The target is the sugar diacid utilization regulator SdaR from Enterobacterales.

Target sequence: MSVLRKHYLKGYTARQIVQRAMKIIPYSVNVMDEHGVIIASGEPSRLRQRHEGAILALKENRIVEIDSATANQLKGVRSGINLPISFHEQLIGVVGITGEPEEVRAYAELVKMAAELVIEHMVLIEPATVG

Starting minibinder: ERETLLALMRAAIRLVASLFADDDNDYILESVTISSLSESSVEFEIRFRPRGGDEDSDLAIRFRISADGSISAAAFAARRRR

Predicted starting complex, target first:
């Protein structure tokens, strides 16, 4: 088993995904690790916090959507969508986007797909020289 | 609708290109080719050329975006033509 595969959605890569995505889409983006902890965010104050929507998505291996009506009934909960990121059927993290699920779903799918492509590419060519 | 599909396609191109072909990455964006466009879907390919290799394989990523919101992509190593 390769230990390298578990580490590809960390640090630099997660930050690049968030930074590049937020230049293109007008929504807040978060990336969480395999434990549901925020490792990259458009809101730096959220870094290293547990994200309950991500934890649920990982635990149940499914997309978790919370609309505004549901979020308004819960303390400290924002509307949004959380999508698990997989590599070779292993859950390696979560992409989260804040906003009304119907408005952000396609963008969330796009960011998840881009994250998975980057991770697949990193495994294919091995870690590149730090640039 | 078609306008939404084109907006998503443009977003995909910008995002994927910035992740693979920005100043700090190993690729150069070579082309984007639309292979199919209808009221219900768009299919396209982004092709990247390796920045440093003269005989390395290109990276090609093929996408399908459907009007129902589904998005799929697959990456391929593509050999450069002679």
């Amino acid at each position: 088993m390769s230990v390298l595969r578990k580490h590809y959605l960390k640090g630099y890569t997660a930050r690049q995904i968030v930074q590049r995505a937020m230049k293109i889409i007008p929504y807040s983006v978060n990336v969480m690790d395999e434990h549901g902890v925020i490792i990259a965010s458009g809101e730096p104050s959220r870094l290293r916090q547990r994200h309950e929507g991500a934890i649920l998505a990982l635990k149940e291996n499914r997309i978790v959507e919370i609309d505004s009506a549901t979020a308004n009934q819960l303390k400290g909960v924002r509307s949004g969508i959380n999508l698990p990121i997989s590599f070779h059927e292993q859950l390696i993290g979560v992409v989260g986007i804040t906003g009304e699920p119907e408005e952000v779903r396609a963008y969330a799918e796009l960011v998840k797909m881009a994250a998975e492509l980057v991770i697949e590419h990193m495994v294919l060519i091995e870690p590149a020289t730090v640039g | 609708e078609r306008e939404t599909l084109l907006a998503l396609m443009r977003a995909a191109i910008r995002l994927v290109a910035s992740l693979f072909a920005d100043d700090d990455n190993d690729y150069i964006l070579e082309s984007v080719t639309i292979s199919s466009l209808s009221e219900s879907s768009v299919e396209f390919e982004i092709r990247f050329r390796p920045r440093g290799g003269d005989e390395d394989s290109d990276l090609a990523i093929r996408f399908r975006i459907s009007a129902d919101g589904s998005i799929s992509a697959a990456a391929f190593a593509a050999r450069r033509r002679r």

All structures and binding effects here are model predictions, and experiments might show something different.

## Variant 1

R14P, D22P and S66R together ranked far lower than the starting design. In the binder's first helix, P14 still lay against target I24, but proline lacks a backbone NH and probably strained the helix. In the following loop, P22 touched target R20 without the salt bridge that D22 had made. Position 66 had no steady contact before or after. Either proline could have contributed, and the starting sequence remained the working design.

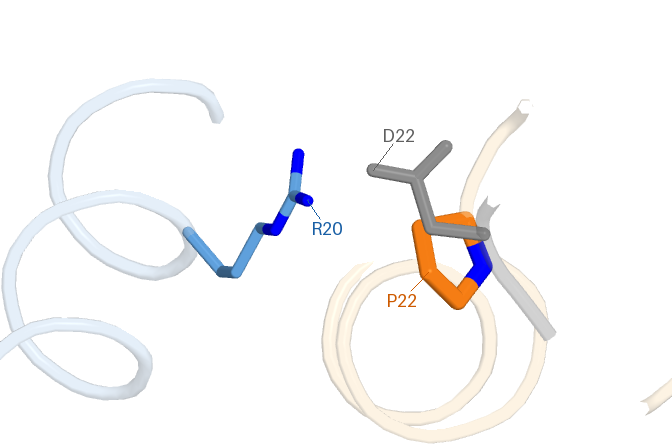
D22P beside target R20, with the old side chain in gray, the new one in orange and target residues in blue. These views use one predicted model apiece and draw its polar contacts as dashes; some don't hold up in repeat predictions, and the text doesn't count them.

## Variant 2

With L8W, L19E and A75R, predicted binding was greatly reduced, and the binder could not be placed with confidence. In its first helix, L8 had touched target A106, while L19 had nestled among target Q16, I17, R20 and V118. Strand residue A75 had only grazed target L117. Putting a charge in L19's largely nonpolar site was a plausible cause, though the mutations were not separated. None was kept.

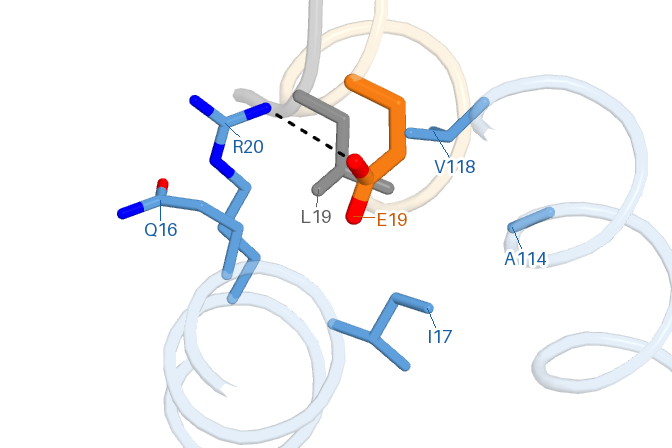
L19E with target Q16, I17, R20, A114 and V118.

## Variant 3

T4R, L8Y and A11L, all in the first helix, came out ahead in the prediction. Y8 kept leucine's contact with target A106, added a hydrogen bond to that residue's backbone and reached target L110. Where A11 had scarcely reached target I24, Y107 and L110, L11 rested against them, apparently filling a hydrophobic hollow. Position 4 still made no steady contact. Elsewhere, binder L59 met target H121, and binder L19 lost target I17. The contacts pointed to positions 8 and 11 without dividing the credit, and all three mutations entered the working design.

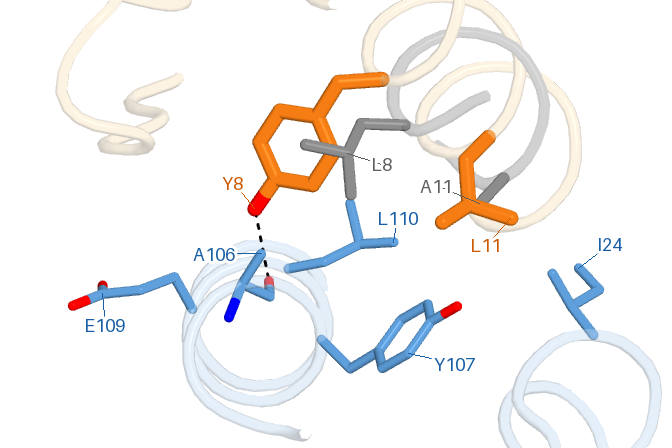
L8Y and A11L with target I24, A106, Y107, E109 and L110.

## Variant 4

The combination of L11K, L19K and A74Y was computed to be strongly unfavorable and was dropped. No reliable complex emerged. Both leucines had sat against nonpolar target side chains, L11 at I24, Y107 and L110 and L19 at V118, where burying a lysine's charge would probably be costly. Binder L19 had also adjoined target R20, which could repel lysine. Binder A74 had been at the fringe, near target L117 and E120, and the tyrosine's role was unclear.

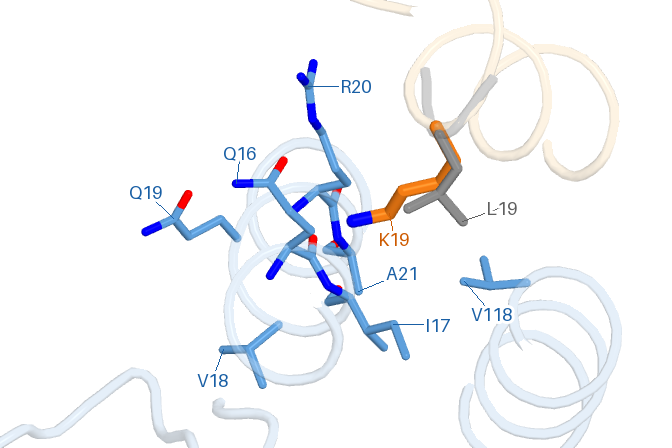
L19K, laid onto the earlier design's pose, with target Q16, I17, V18, Q19, R20, A21 and V118.

## Variant 5

Pairing D22P with G69D gave a variant that ranked lower than the working design. As in variant 1, proline stayed in contact with target R20 but gave up the salt bridge. At the start of the binder's fourth strand, G69 had lightly brushed target E109, whereas D69 touched target A106. The lost charge pair was the likelier explanation, and neither mutation was retained.

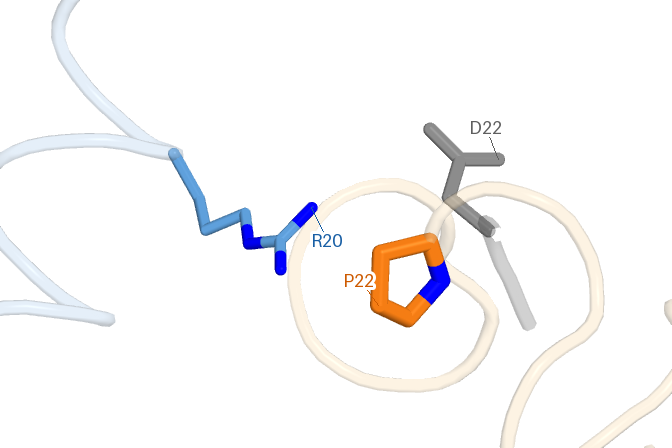
D22P next to target R20.

## Variant 6

L11W, A12T and I61L came out far behind in the prediction, leaving the working design as it was. W11 touched target I24 but lost leucine's contacts with target Y107 and L110, suggesting that its wide ring fitted the hollow poorly. T12, like alanine, only skimmed target L110 and M113, and strand residue L61 still met target L117. Binder V16 also lost target M113, while binder L19 regained target I17.

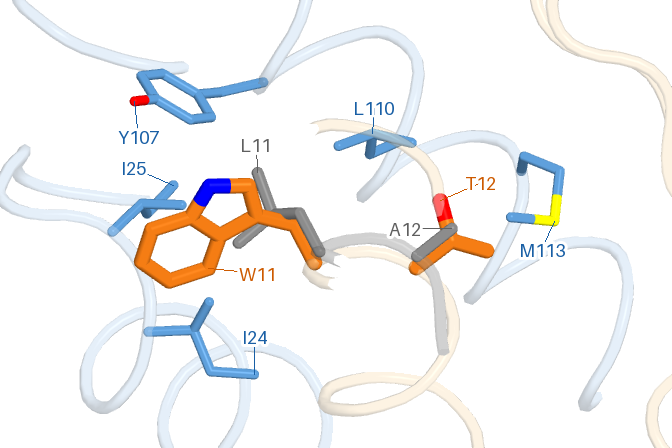
L11W and A12T with target I24, I25, Y107, L110 and M113.

## Variant 7

Predicted binding was sharply reduced by I71V and A75V, both in the fourth strand. The shorter V71 held on to target L110 and M113 but no longer reached E109. V75 still touched target E120, though without the backbone hydrogen bond made at that position by alanine. Valine generally suits strands, and these modest losses did not fully explain so large a drop. Both mutations were discarded.

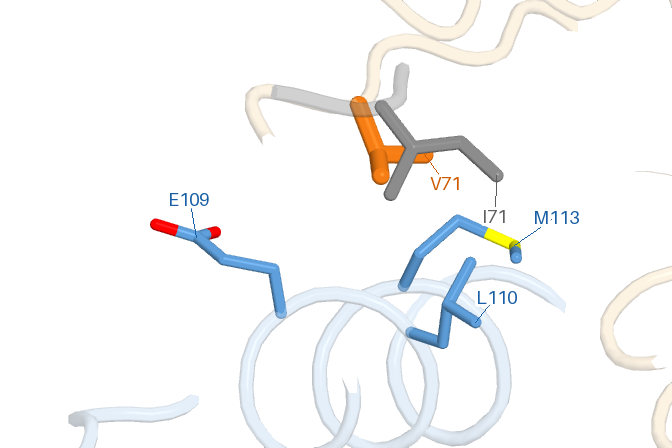
I71V with target E109, L110 and M113.

## Variant 8

Y8L with F20L ranked much lower and was set aside. Returning to leucine at position 8 removed the hydrogen bond to target A106 and the contact with target L110. At the far end of the helix, F20 had spread across target L117, V118 and H121, while L20 only just reached H121. Binder L15, V16 and F63 lost contacts too, although L19 gained target A114. Shrinking both aromatic residues seemed to loosen the interface broadly.

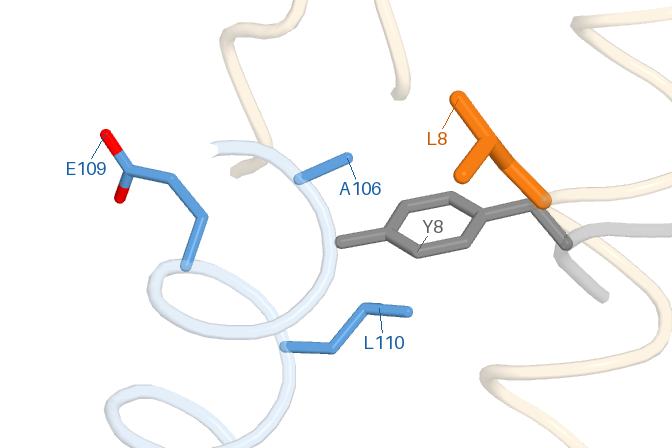
Y8L with target A106, E109 and L110.

## Variant 9

L11W, V16S and S72W were computed to be highly unfavorable, with no dependable placement of the binder. Tryptophan again replaced the leucine that fitted against target I24, Y107 and L110. Serine put a small polar group where helix residue V16 had met target M113, and another tryptophan replaced a strand serine that had hardly touched M113. Crowding and lost hydrophobic contact were both plausible causes. The working design stood.

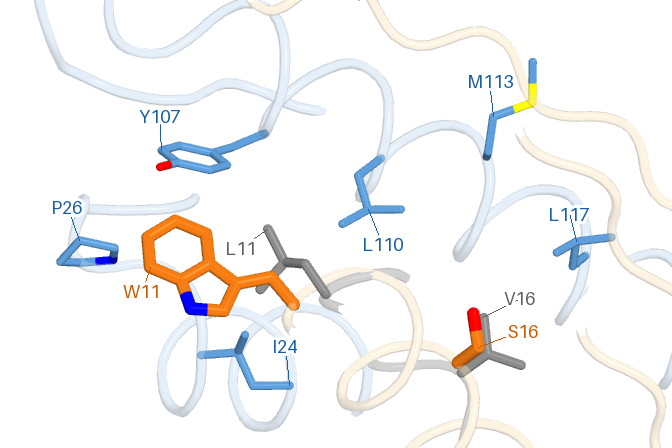
L11W and V16S with target I24, P26, Y107, L110, M113 and L117.

## Variant 10

With L11F, V16I and F20Y, predicted binding was essentially unchanged. F11 kept leucine's partners and extended to target A21, I25 and V111. I16 met target A114 in place of M113. Y20 stayed against target V118 and H121 and formed a hydrogen bond to the backbone of target L117. However, binder Y8 shifted toward target Y107, losing its hydrogen bond and its contact with L110, and binder L15 left target I24. The gains and losses may have cancelled, and the mutations were not adopted.

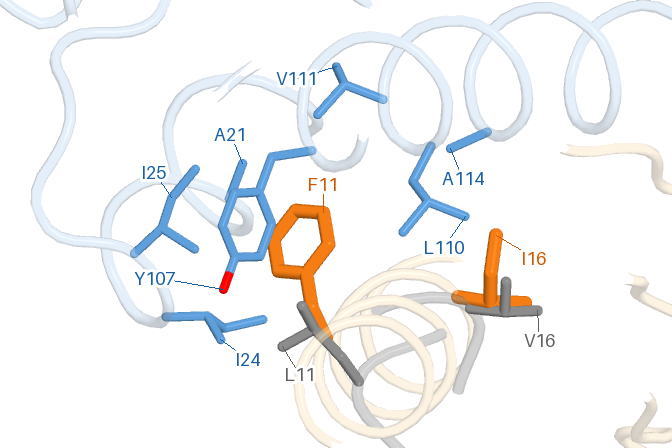
L11F and V16I with target A21, I24, I25, Y107, L110, V111 and A114.

## Variant 11

A variant carrying L11P and A12E fell far behind in the prediction and gave no trustworthy complex. Proline probably disrupted the first helix while removing leucine's contacts with target I24, Y107 and L110. Glutamate introduced a long, charged side chain where alanine had sat just within reach of the nonpolar target residues L110 and M113. Neither was carried forward.

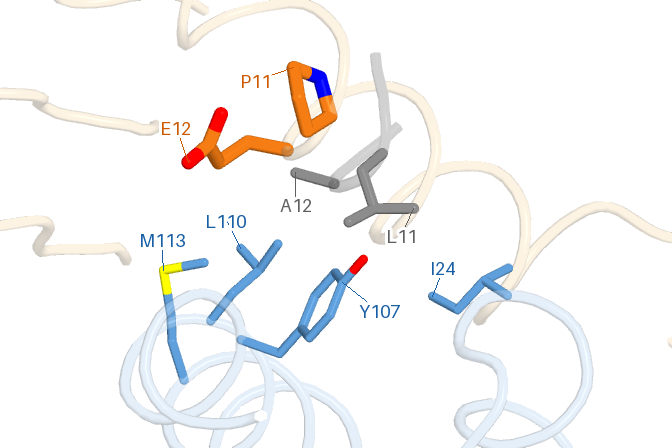
L11P and A12E with target I24, Y107, L110 and M113.

## Variant 12

L11M, F20Q and F63Y ranked far lower, and the model could not settle on a binding position. Methionine preserved the hydrophobic character of position 11, but glutamine removed the ring that had covered target L117, V118 and H121. Tyrosine added a hydroxyl where strand residue F63 had lain against target M113 and L117. Added polarity on this greasy patch may have been responsible. The set was rejected.

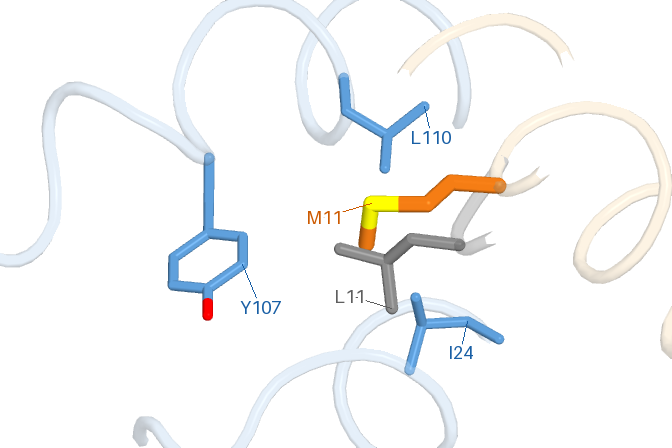
L11M with target I24, Y107 and L110.

## Variant 13

L11M and D22E came out about level in the prediction, so the working design did not change. M11 reproduced leucine's contacts with target I24, Y107 and L110, and E22 preserved the salt bridge to target R20, which also gained a hydrogen bond from binder S18. The apparent tolerance of methionine suggested that F20Q, F63Y or both had caused the drop in variant 12.

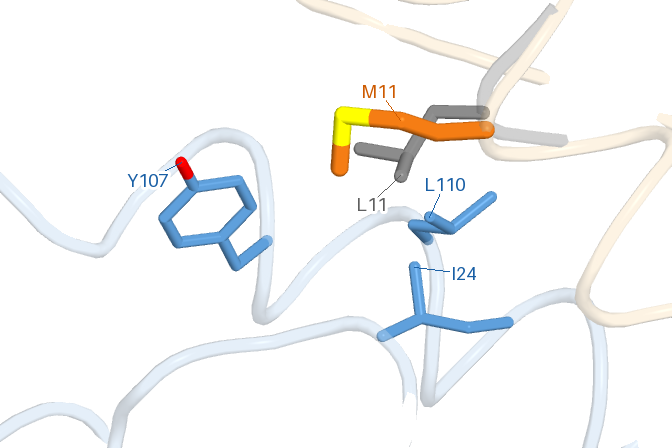
L11M against target I24, Y107 and L110.

## Variant 14

Predicted binding was reduced with Y8L, Y27S and A75E. L8 again lacked tyrosine's hydrogen bond to target A106 and its reach to target L110. In the first strand, Y27 had both leaned on and hydrogen-bonded to target H121, whereas S27 made no lasting contact. E75 formed its own hydrogen bond to H121 but lost alanine's interactions with target E120, whose like charge may have repelled it. Binder L15 lost target L110, and a new hydrogen bond from binder S18 to target R20 apparently did not make up the losses. Nothing was kept.

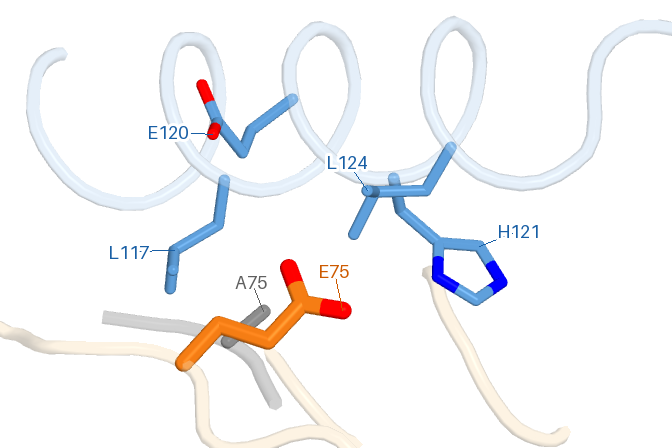
A75E with target L117, E120, H121 and L124.

## Variant 15

A12R plus A75L was computed to be very unfavorable and was not taken up. The binder's position became uncertain. Arginine may have been too large and too charged for the space alanine occupied beside target L110 and M113. Leucine replaced an alanine that had touched target E120 and hydrogen-bonded to it through the backbone, but its own effect could not be distinguished.

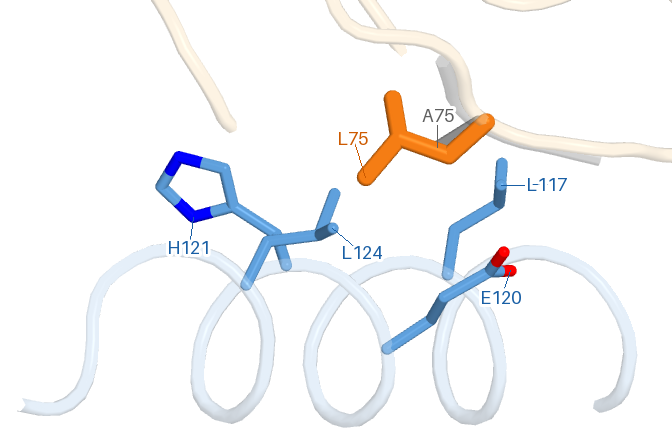
A75L, laid onto the earlier design's pose, with target L117, E120, H121 and L124.

## Variant 16

Predicted binding was improved by G69D and A75I. D69 touched target A106, as in variant 5. I75 gave up the backbone hydrogen bond to target E120 but lay across target L117, E120 and H121, and binder A77 now reached target L124. Isoleucine favors strands and reaches farther than valine, which may explain this broader coverage, although neither mutation was tested alone. Both joined the working design.

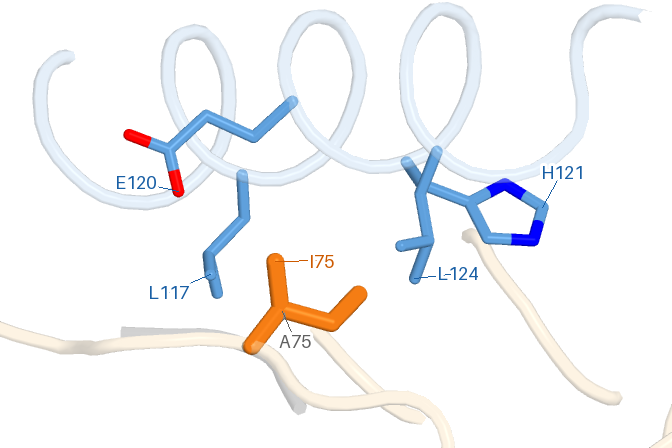
A75I with target L117, E120, H121 and L124.

## Variant 17

L11V, A12G and A73D ranked far below the new working design and were discarded. V11 touched target L110 as well as Y107, leucine's remaining partner, but valine and glycine both tend to weaken helices. G12 only grazed target L110. Strand residue A73 had sat against target M113 and L117, whereas D73 retained just a faint contact with M113, probably because its charge suited that surface poorly. Binder Y8 also lost its hydrogen bonds to the backbones of target A106 and L110.

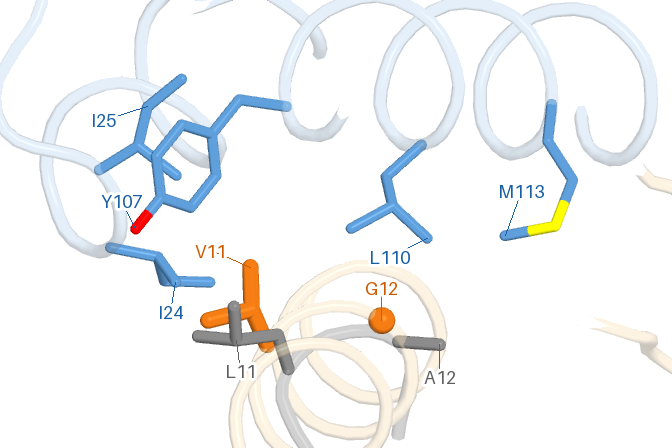
L11V and A12G with target I24, I25, Y107, L110 and M113.

## What the predictions favored

Variant 16 was the best design overall. Carrying T4R, L8Y, A11L, G69D and A75I, it ranked far higher than the start, with a confidently predicted interface.

Final minibinder: ERERLLAYMRLAIRLVASLFADDDNDYILESVTISSLSESSVEFEIRFRPRGGDEDSDLAIRFRISADDSISAAIFAARRRR

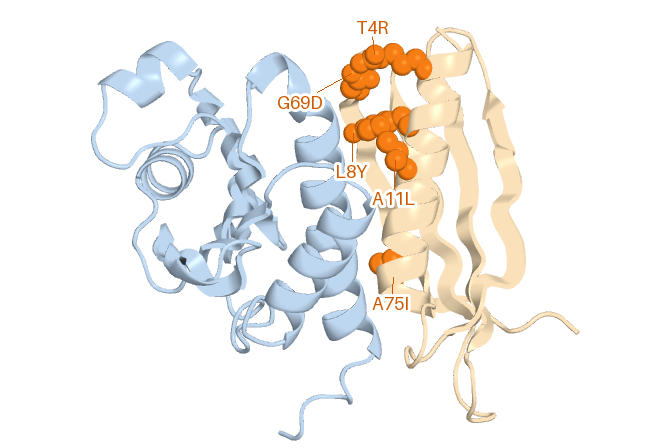
The final complex, with the target in pale blue, the binder in pale orange and side chains that differ from the start as orange spheres.

The predictions favored covering the target's hydrophobic helical surface with the binder's first helix and neighboring strands. On the helix, they preferred tyrosine at 8 for hydrogen bonding to the backbone around target A106, and leucine at 11 beside target Y107, with methionine or phenylalanine tolerated. Binder L15 and L19 covered the stretch from target I24 to V118, and position 20 suited an aromatic ring at target L117, V118 and H121. Every variant that replaced A12 fared much worse, though always alongside other mutations.

On the strands, the favored arrangement put nonpolar I61, F63, I71 and A73 over target L110, M113 and L117, with isoleucine at 75 extending toward target E120 and H121. At the edges, it paired an acidic residue at 22 with target R20 and binder Y27 with target H121.

The predictions argued against charges at binder positions 11, 12, 19 and 73, proline within the helix or at 22, tryptophan at 11, and shrinking the aromatic residues at 8, 20 and 27. Because every variant combined mutations, these preferences remained inferences about individual positions.